# Mutating an antibody Fv against a RING-type E3 ubiquitin transferase

Target: MHLSAQANEASSPSQDLSDLPMEEQLRRLQEERTCKVCMDKEVNMVFIPCGHLVVCKECAPSLRKCPICRGLVKGTVRTFLS

Starting Fv, numbered sequentially along each chain: VH: EVQLVESGGGLVQPGGSLRLSCAASGFTDSILSMHWVRQAPGKGLEWVASIDLITGRTYYADSVKGRFTISADTSKNTAYLQMNSLRAEDTAVYYCARVDEILALVYWGQGTLVTVSS VL: DIQMTQSPSSLSASVGDRVTITCRASQSYILFLAWYQQKPGKAPKLLIYSASNLQSGVPSRFSGSRSGTDFTLTISSLQPEDFATYYCQQSNSLPHTFGQGTKVEIK

Co-folded model of the target and the binder:
């Protein structure tokens, strides 16, 4: 699962990720997938009903509203890559 | 109402130490982390340190890493910044601020001045 | 580290003018960008969070937008109380970084 559904992304004029040294590519990908509350764990909880993925399991209960859309969080679902 | 009150600033010689306190009151339970942000005279804002109130993990700017220690006592609703090996470039107003669930620094204290001078 | 390059560093404008301040991020995928207003001798005050959301109690003449890595704060009709310095800040990644600030002076 990726954060791409929430990206308000246009192509960045600064850099194409594939042009960076491998260590920098890994660091930027890790930052993208890091929980925005604790800055430590990987994101893995989808908020219901809005569908946003921005927090880890440990931090999800601390949020009553989605930090992206401010929609009320009515439930959470853990994501798994398959 | 939410209040953050800093204390502990003052004049100190280079190499000295100070401990800043940030006492919180009236806050809601949506506060996720405590931060210290400083502003040197006539300069912009610089993030210094933060503590995640959920996990207890701490984070530092490179300019202070190894010299400053952030901590929190949740039973007293107080965060601290222990500043050691102070340098002239650490002279600033130090603000404490708290992040809530919108993931922004919503609550700020009024700041405490730290002056590092011979 | 993500650098936030803020421009202009200062500007002078008259009451009623439309004012635009820009912040450019050195990396993409910034979701959590905030704008703060700071008046002399006071702590910063949050205006905009998540690039475009107006904080409660902030006048509707303030707005935020983004295009790629460019983030913009707009004051649609400058008022005398808007004399201040404005900062952007990203909170997507550590260290959390501020722009250098834009001082808005009333002409």
């Amino acid at each position: 699962m990726h954060l791409s559904a929430q990206a308000n992304e246009a192509s960045s004029p600064s850099q194409d990720l594939s042009d960076l040294p491998m260590e920098e590519q890994l660091r930027r990908l890790q930052e993208e997938r890091t929980c925005k509350v604790c800055m430590d764990k990987e994101v893995n909880m989808v908020f219901i009903p809005c569908g946003h993925l921005v927090v880890c399991k440990e931090c999800a209960p601390s949020l009553r509203k989605c930090p992206i859309c401010r929609g009320l969080v009515k439930g959470t679902v853990r994501t798994f890559l398959s | 109402e939410v209040q953050l009150v800093e204390s502990g600033g003052g004049l100190v010689q280079p190499g000295g130490s100070l401990r800043l306190s940030c006492a919180a009151s009236g806050f809601t339970d949506s506060i996720l982390s405590m931060h210290w942000v400083r502003q040197a005279p006539g300069k912009g804002l610089e993030w210094v340190a933060s503590i995640d109130l959920i996990t207890g993990r701490t984070y530092y700017a490179d300019s202070v890493k190894g010299r400053f220690t952030i901590s929190a006592d949740t039973s007293k609703n107080t965060a601290y910044l222990q500043m050691n090996s102070l340098r002239a470039e650490d002279t600033a107003v130090y603000y404490c601020a708290r992040v809530d669930e919108i993931l922004a620094l919503v609550y700020w204290g009024q700041g405490t001045l730290v002056t590092v001078s011979s | 580290d993500i650098q936030m390059t803020q421009s202009p560093s200062s500007l002078s404008a008259s009451v009623g003018d439309r004012v635009t301040i820009t912040c450019r991020a050195s990396q993409s995928y910034i979701l959590f960008l905030a704008w703060y207003q700071q008046k002399p001798g006071k702590a910063p005050k949050l205006l905009i969070y998540s690039a475009s959301n107006l904080q409660s109690g902030v006048p509707s003449r303030f707005s935020g937008s983004r295009s790629g890595t460019d983030f913009t704060l707009t004051i649609s009709s400058l008022q005398p109380e808007d004399f201040a310095t404005y900062y952007c800040q990203q909170s997507n990644s550590l260290p959390h970084t501020f722009g250098q600030g834009t001082k808005v002076e009333i002409k």

All structures and outcomes here are computed rather than measured, each effect reflecting how a model rates the predicted interface.

## Light N92F

What does a phenyl ring do in CDR-L3?

Prediction: The mutation is computed to be neutral and is dropped. Light Phe92 keeps the backbone hydrogen bond to target Lys36 and adds packing on Glu31 and Lys36, so extra contact alone need not help.

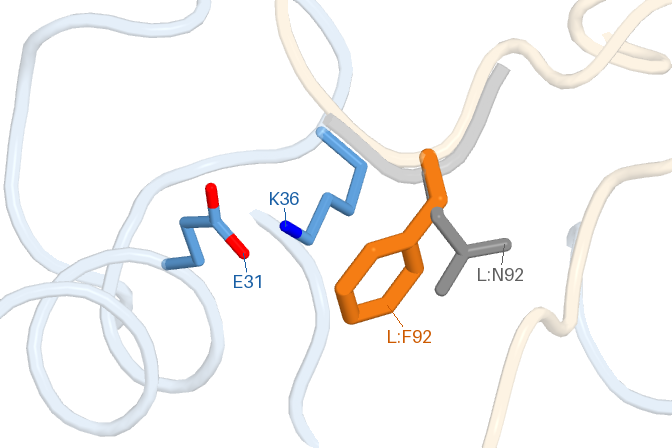
Light N92F near target Glu31 and Lys36, with the old side chain gray, the new one orange and target residues blue. Only one of the repeated predictions is pictured each time, with dashes for its possible hydrogen bonds; the text follows the consensus of the predictions, so the two can differ.

## Light F32W and Y49Q

How do tryptophan in CDR-L1 and glutamine in the framework fare?

Prediction: This pair is computed to be unfavorable. Light Phe32 normally covers target Lys36, Val54, Pro67 and Ile68, while light Tyr49 meets target Arg70. The candidate cannot be placed reliably, and the starting design stays.

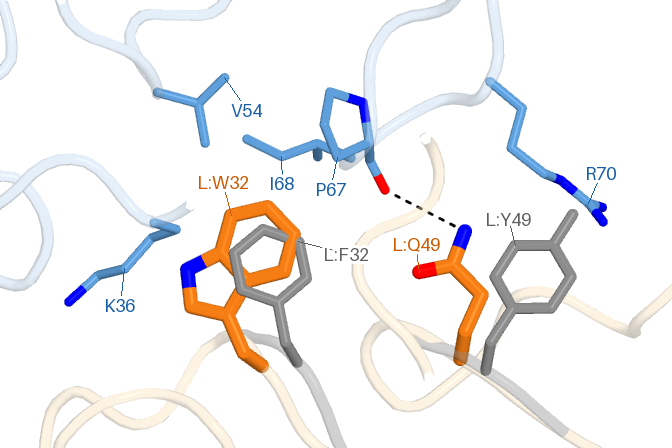
Light F32W and Y49Q with target Lys36, Val54, Pro67, Ile68 and Arg70.

## Light N92Y

What about tyrosine in CDR-L3?

Prediction: Computed to be favorable, this candidate becomes the running best. Light Tyr92 adds packing on target Glu31 and Lys36 while keeping the backbone bond, and light Gln27 gains hydrogen bonds to target Arg27 and Glu31. Phenylalanine packs similarly, so the hydroxyl may better suit these charged surroundings.

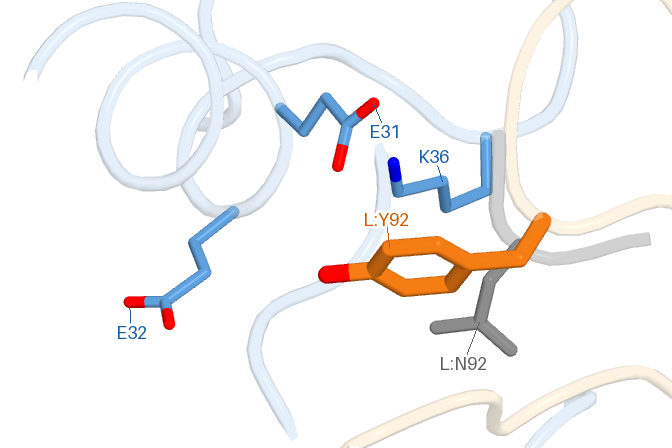
Light N92Y beside target Glu31, Glu32 and Lys36.

## Light F32R and Y92H

What happens with arginine in CDR-L1 and histidine in CDR-L3?

Prediction: The effect is computed to be strongly unfavorable, and both are discarded. The original rings each touch target Lys36, which arginine might repel, but the new contacts are uncertain.

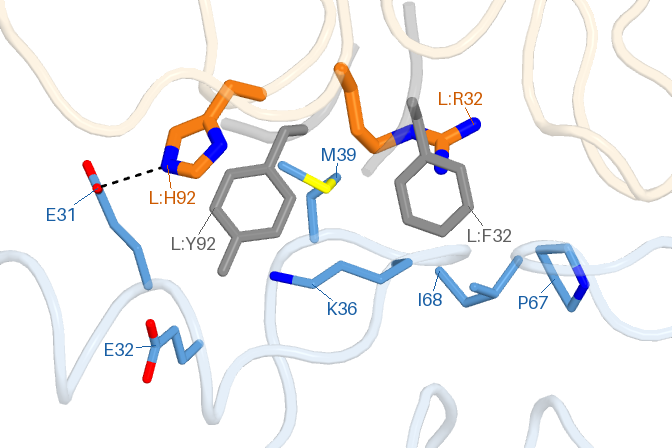
Light F32R and Y92H around target Glu31, Lys36, Pro67 and Ile68.

## Heavy D52V and I54S

How does CDR-H2 respond to trading polar and nonpolar side chains?

Prediction: The trade is computed to be neutral and is not kept. Heavy Val52 touches target Cys38 as aspartate does, while the small heavy Ser54 loses most of isoleucine's contact with target Cys59.

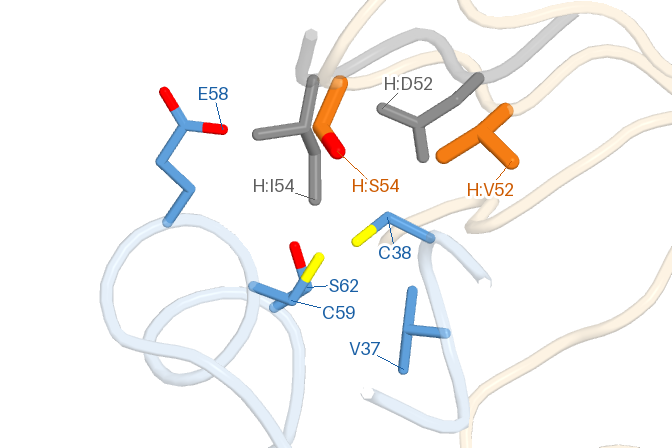
Heavy D52V and I54S near target Cys38 and Cys59.

## Light F32L

What if leucine replaces the CDR-L1 phenylalanine?

Prediction: This mutation is computed to be unfavorable, so light Phe32 stays. No dependable pose emerges. Leucine may be too small to cover target Lys36, Pro67 and Ile68 unaided.

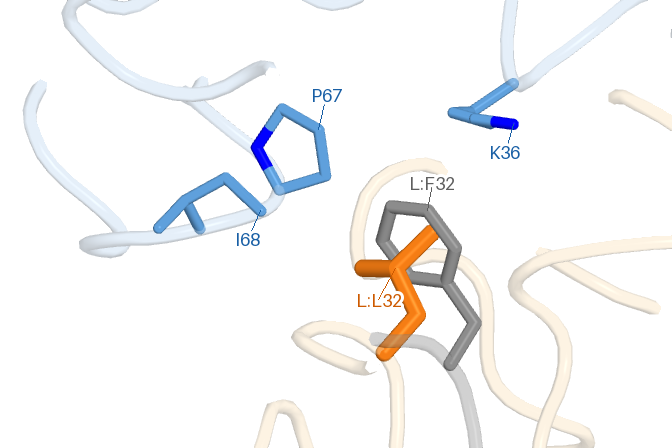
Light F32L with target Lys36, Pro67 and Ile68.

## Light N53F and S93A

What follows from making CDR-L2 and CDR-L3 less polar?

Prediction: Together these are computed to be favorable, and both join the running best. Light Asn53 only grazes target Arg70, whereas phenylalanine rests against Cys69 and Arg70. Light Ala93 still contacts target Glu31 but loses serine's hydrogen bond. Aromatic packing against arginine is a plausible benefit, though neither mutation is tested alone.

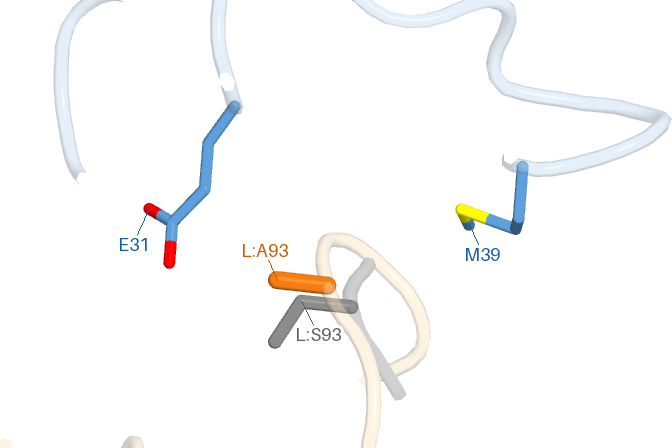
Light S93A near target Glu31 and Met39.

## Heavy D52A and I102V, light F32Y and S91R

What if side chains shrink in CDR-H2 and CDR-H3 and grow in CDR-L1 and CDR-L3?

Prediction: The combination is computed to be unfavorable and is dropped. Heavy Ala52 still reaches target Cys38, but heavy Val102 nearly loses target Arg70. Light Tyr32 lacks phenylalanine's contact with target Ile68, and light Arg91 finds no lasting partner. Any of these could contribute.

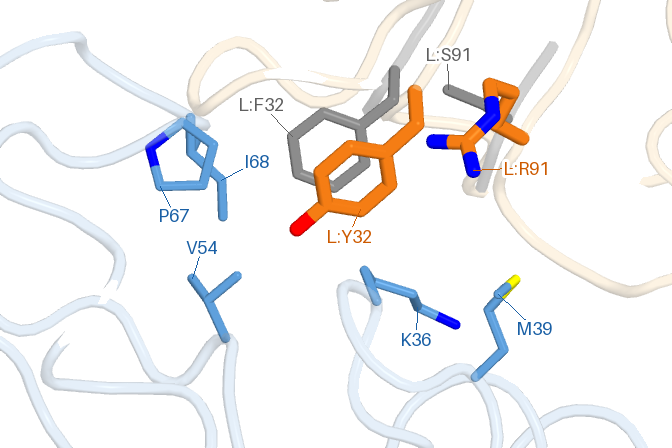
Light F32Y and S91R with target Lys36, Met39, Pro67 and Ile68.

## Heavy I54Y and light Q27W

How do large aromatics fare in CDR-H2 and CDR-L1?

Prediction: They are computed to be unfavorable together, and neither is kept. Heavy Tyr54 gives up target Cys59 and merely brushes Ser62. Light Trp27 lies against target Arg27, Arg28 and Glu31 without glutamine's hydrogen bonds, possibly a poor exchange on a charged helix.

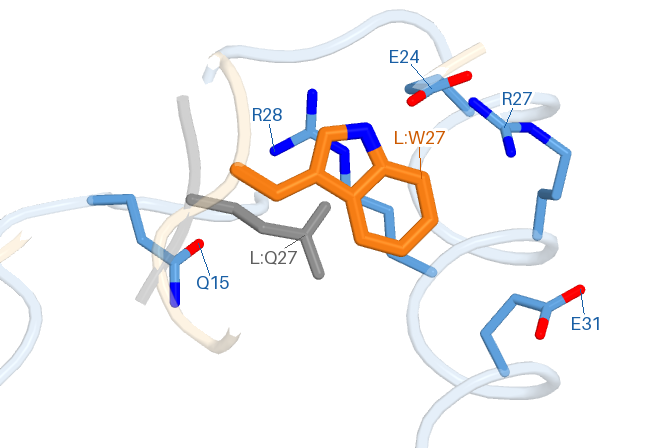
Light Q27W beside target Arg27, Arg28 and Glu31.

## Heavy L32N, R57D and L103N, light S91P

What comes of mutating every heavy CDR and adding proline to CDR-L3?

Prediction: This set is computed to be strongly unfavorable and is discarded. It removes leucines that contact target Val37, Lys36 and Pro67, and puts a negative charge where heavy Arg57 pairs with target Asp40. Lost packing and repulsion are plausible causes, but there is no trustworthy pose to check.

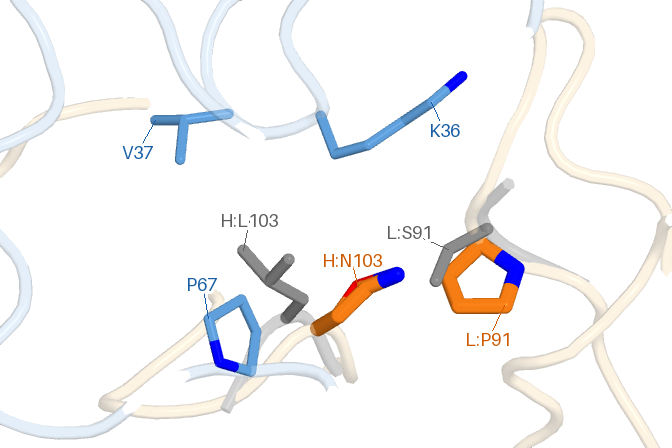
Heavy L103N and light S91P, laid onto the earlier design's pose, with target Lys36, Val37 and Pro67.

## Heavy D52V

What does this CDR-H2 valine do alone?

Prediction: It is computed to be favorable and enters the running best. Both side chains touch target Cys38 and no contact is gained, so contacts do not explain the result. Valine may avoid the cost of partly burying a charge.

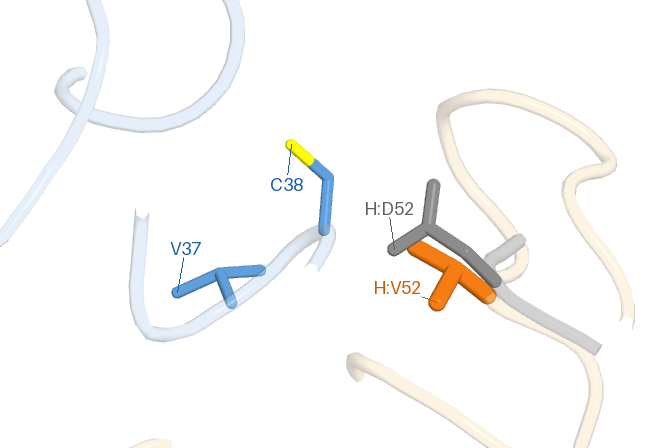
Heavy D52V next to target Val37 and Cys38.

## Light F53N and A93S

What if these CDR-L2 and CDR-L3 positions revert?

Prediction: Reversion is computed to be unfavorable, so light Phe53 and Ala93 remain. Serine recovers its hydrogen bond to target Glu31, while asparagine keeps target Arg70 but loses Cys69. The ring's packing seems to outweigh that bond.

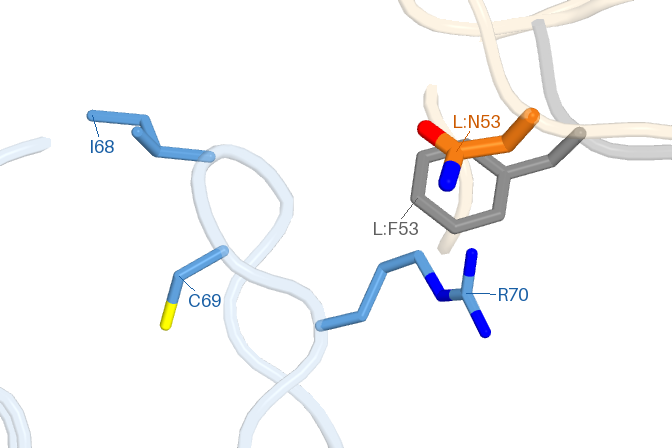
Light F53N with target Ile68, Cys69 and Arg70.

## Light F32S and Y92K

How do serine in CDR-L1 and lysine in CDR-L3 compare with the rings?

Prediction: Computed to be strongly unfavorable, the pair is dropped. Its placement is uncertain, but serine probably leaves target Pro67 and Ile68 less covered, and lysine could repel target Lys36.

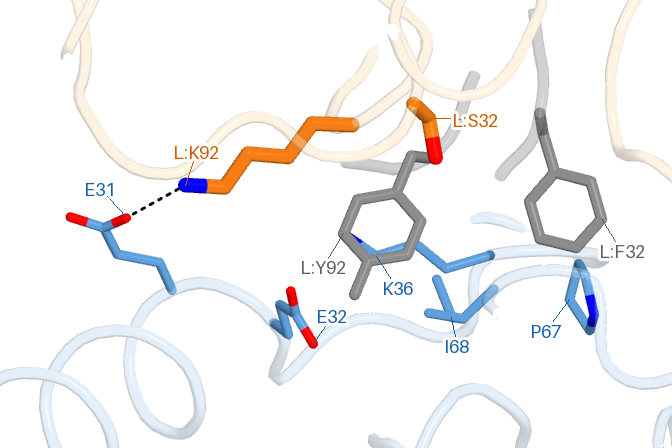
Light F32S and Y92K around target Glu31, Lys36, Pro67 and Ile68.

## Heavy L32S and L103T, light Y29L and Y92W

What happens when the first and third CDRs of both chains change?

Prediction: The candidate is computed to be unfavorable and is set aside. Heavy Ser32 loses target Val37, light Leu29 loses target Glu32, and heavy Thr103 meets target Lys36 instead of Pro67. Light Trp92 adds packing on target Glu31 and Glu32, but the whole binder shifts, obscuring individual effects.

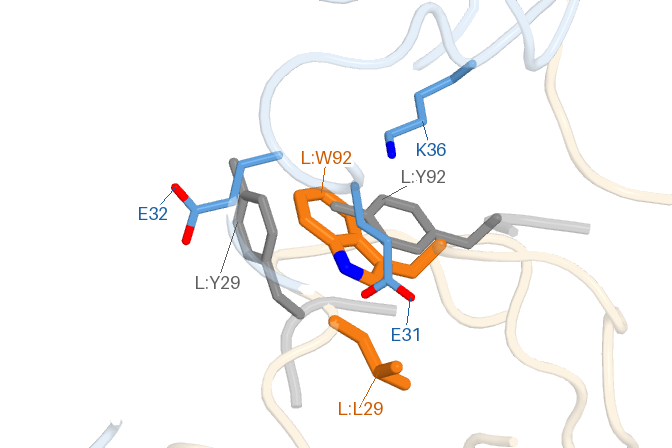
Light Y29L and Y92W near target Glu31, Glu32 and Lys36.

## Heavy M34D and light L94I

What do aspartate in CDR-H1 and isoleucine in CDR-L3 bring?

Prediction: The result is computed to be favorable, and both are carried forward. Heavy position 34 has no persistent target contact either way, and light Ile94 meets target Met39 as leucine does. The effect may be indirect: heavy Ile54 and Tyr59 gain packing on target Cys59 and Cys38, respectively.

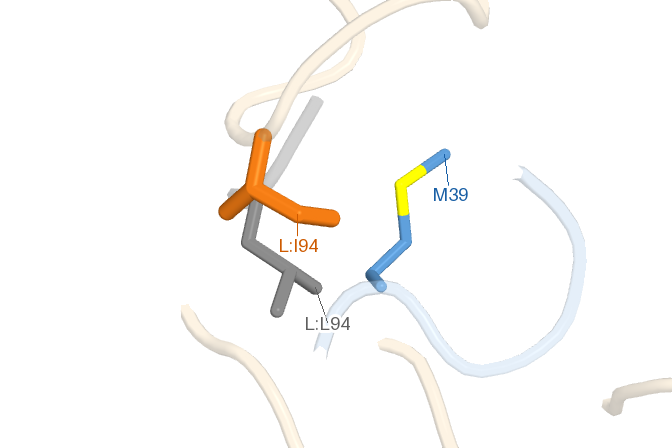
Light L94I beside target Met39.

## Heavy I54L and D100T, light L31Y and F32L

What if CDR-L1's ring moves back one position, alongside mutations in CDR-H2 and CDR-H3?

Prediction: This candidate is computed to be favorable and becomes the running best. Light Tyr31 spans target Lys36, Val54, Pro67 and Ile68, where leucine reaches only Ile68. Light Leu32 retains just target Lys36. The new ring appears to take over from light Phe32, which would explain why F32L is now tolerated. Heavy Leu54 keeps target Cys59 and heavy Thr100 has no stable target contact, though either could contribute.

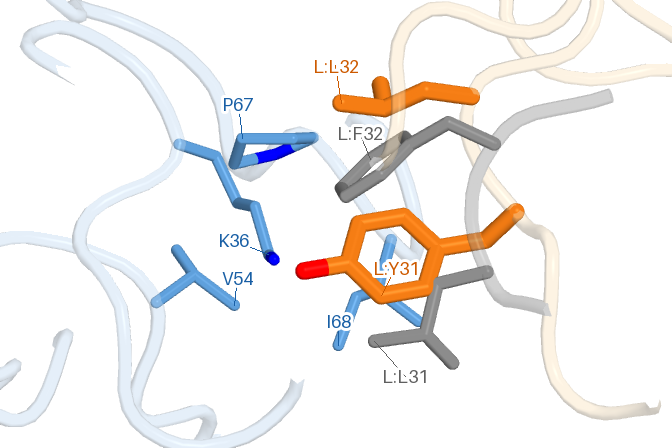
Light L31Y and F32L with target Lys36, Val54, Pro67 and Ile68.

## Light Y92N

What does restoring the CDR-L3 asparagine do?

Prediction: The reversion is computed to be neutral, and tyrosine stays. Packing on target Lys36 goes, but the backbone bond survives. Light Tyr29 gains contacts with target Glu31 and Glu32, perhaps compensating.

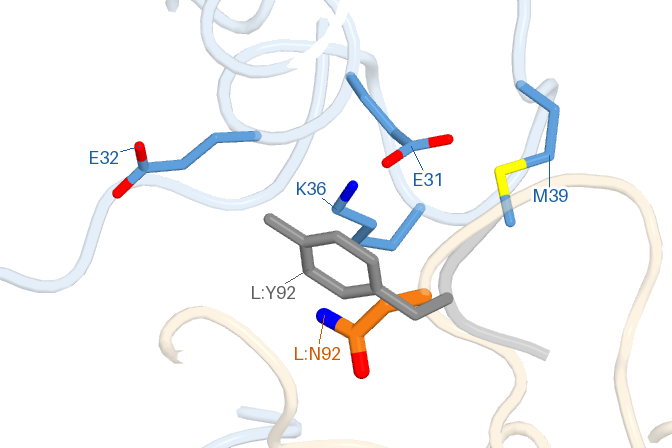
Light Y92N near target Glu31, Glu32, Lys36 and Met39.

## Light Q27N

How does a shorter amide fare in CDR-L1?

Prediction: Shortening is computed to be neutral, leaving the running best unchanged. Light Asn27 loses the hydrogen bond to target Arg27 but still bonds to Glu31 and touches Arg28.

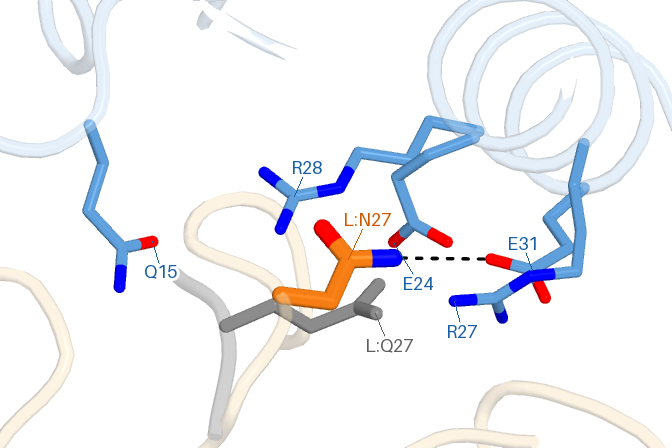
Light Q27N beside target Arg27, Arg28 and Glu31.

## The mutations combined

The overall best carries heavy M34D, D52V, I54L and D100T with light L31Y, F32L, N53F, N92Y, S93A and L94I. It is computed to be far more favorable than the start, with a confidently predicted interface.

Final sequence: VH: EVQLVESGGGLVQPGGSLRLSCAASGFTDSILSDHWVRQAPGKGLEWVASIVLLTGRTYYADSVKGRFTISADTSKNTAYLQMNSLRAEDTAVYYCARVTEILALVYWGQGTLVTVSS VL: DIQMTQSPSSLSASVGDRVTITCRASQSYIYLLAWYQQKPGKAPKLLIYSASFLQSGVPSRFSGSRSGTDFTLTISSLQPEDFATYYCQQSYAIPHTFGQGTKVEIK

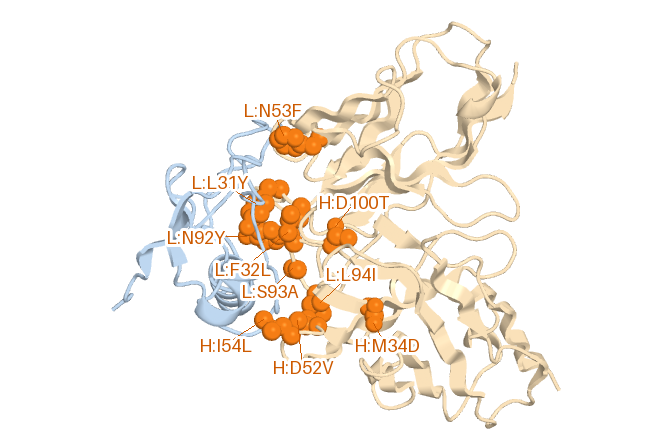
The final complex, with the target pale blue, the binder pale orange and side chains that differ from the start as orange spheres.

## What does this target want from a binder?

The predictions favor an aromatic ring over target Lys36, Val54, Pro67 and Ile68, supplied by light Phe32 or Tyr31. They also favor light Phe53, tested with light Ala93, joining light Tyr49 at target Arg70. Light position 92 bonds to target Lys36 through its backbone, and the value of tyrosine there depends on the surrounding sequence.

Aliphatic side chains cover much of the rest: heavy Leu32 on target Val37, heavy Val52 on target Cys38, heavy Leu54 on target Cys59, heavy Leu103 on target Pro67 and light Ile94 on target Met39. The favored designs retain salt bridges from heavy Arg57 and Glu101 to target Asp40 and Arg64, respectively, and an amide at light position 27 facing the charged helix.

The predictions argue against removing the CDR-L1 ring without a neighboring replacement. Less directly, since these mutations come in groups, they discourage positive charge near target Lys36, negative charge opposite target Asp40, and polar replacements for heavy Leu32 and Leu103.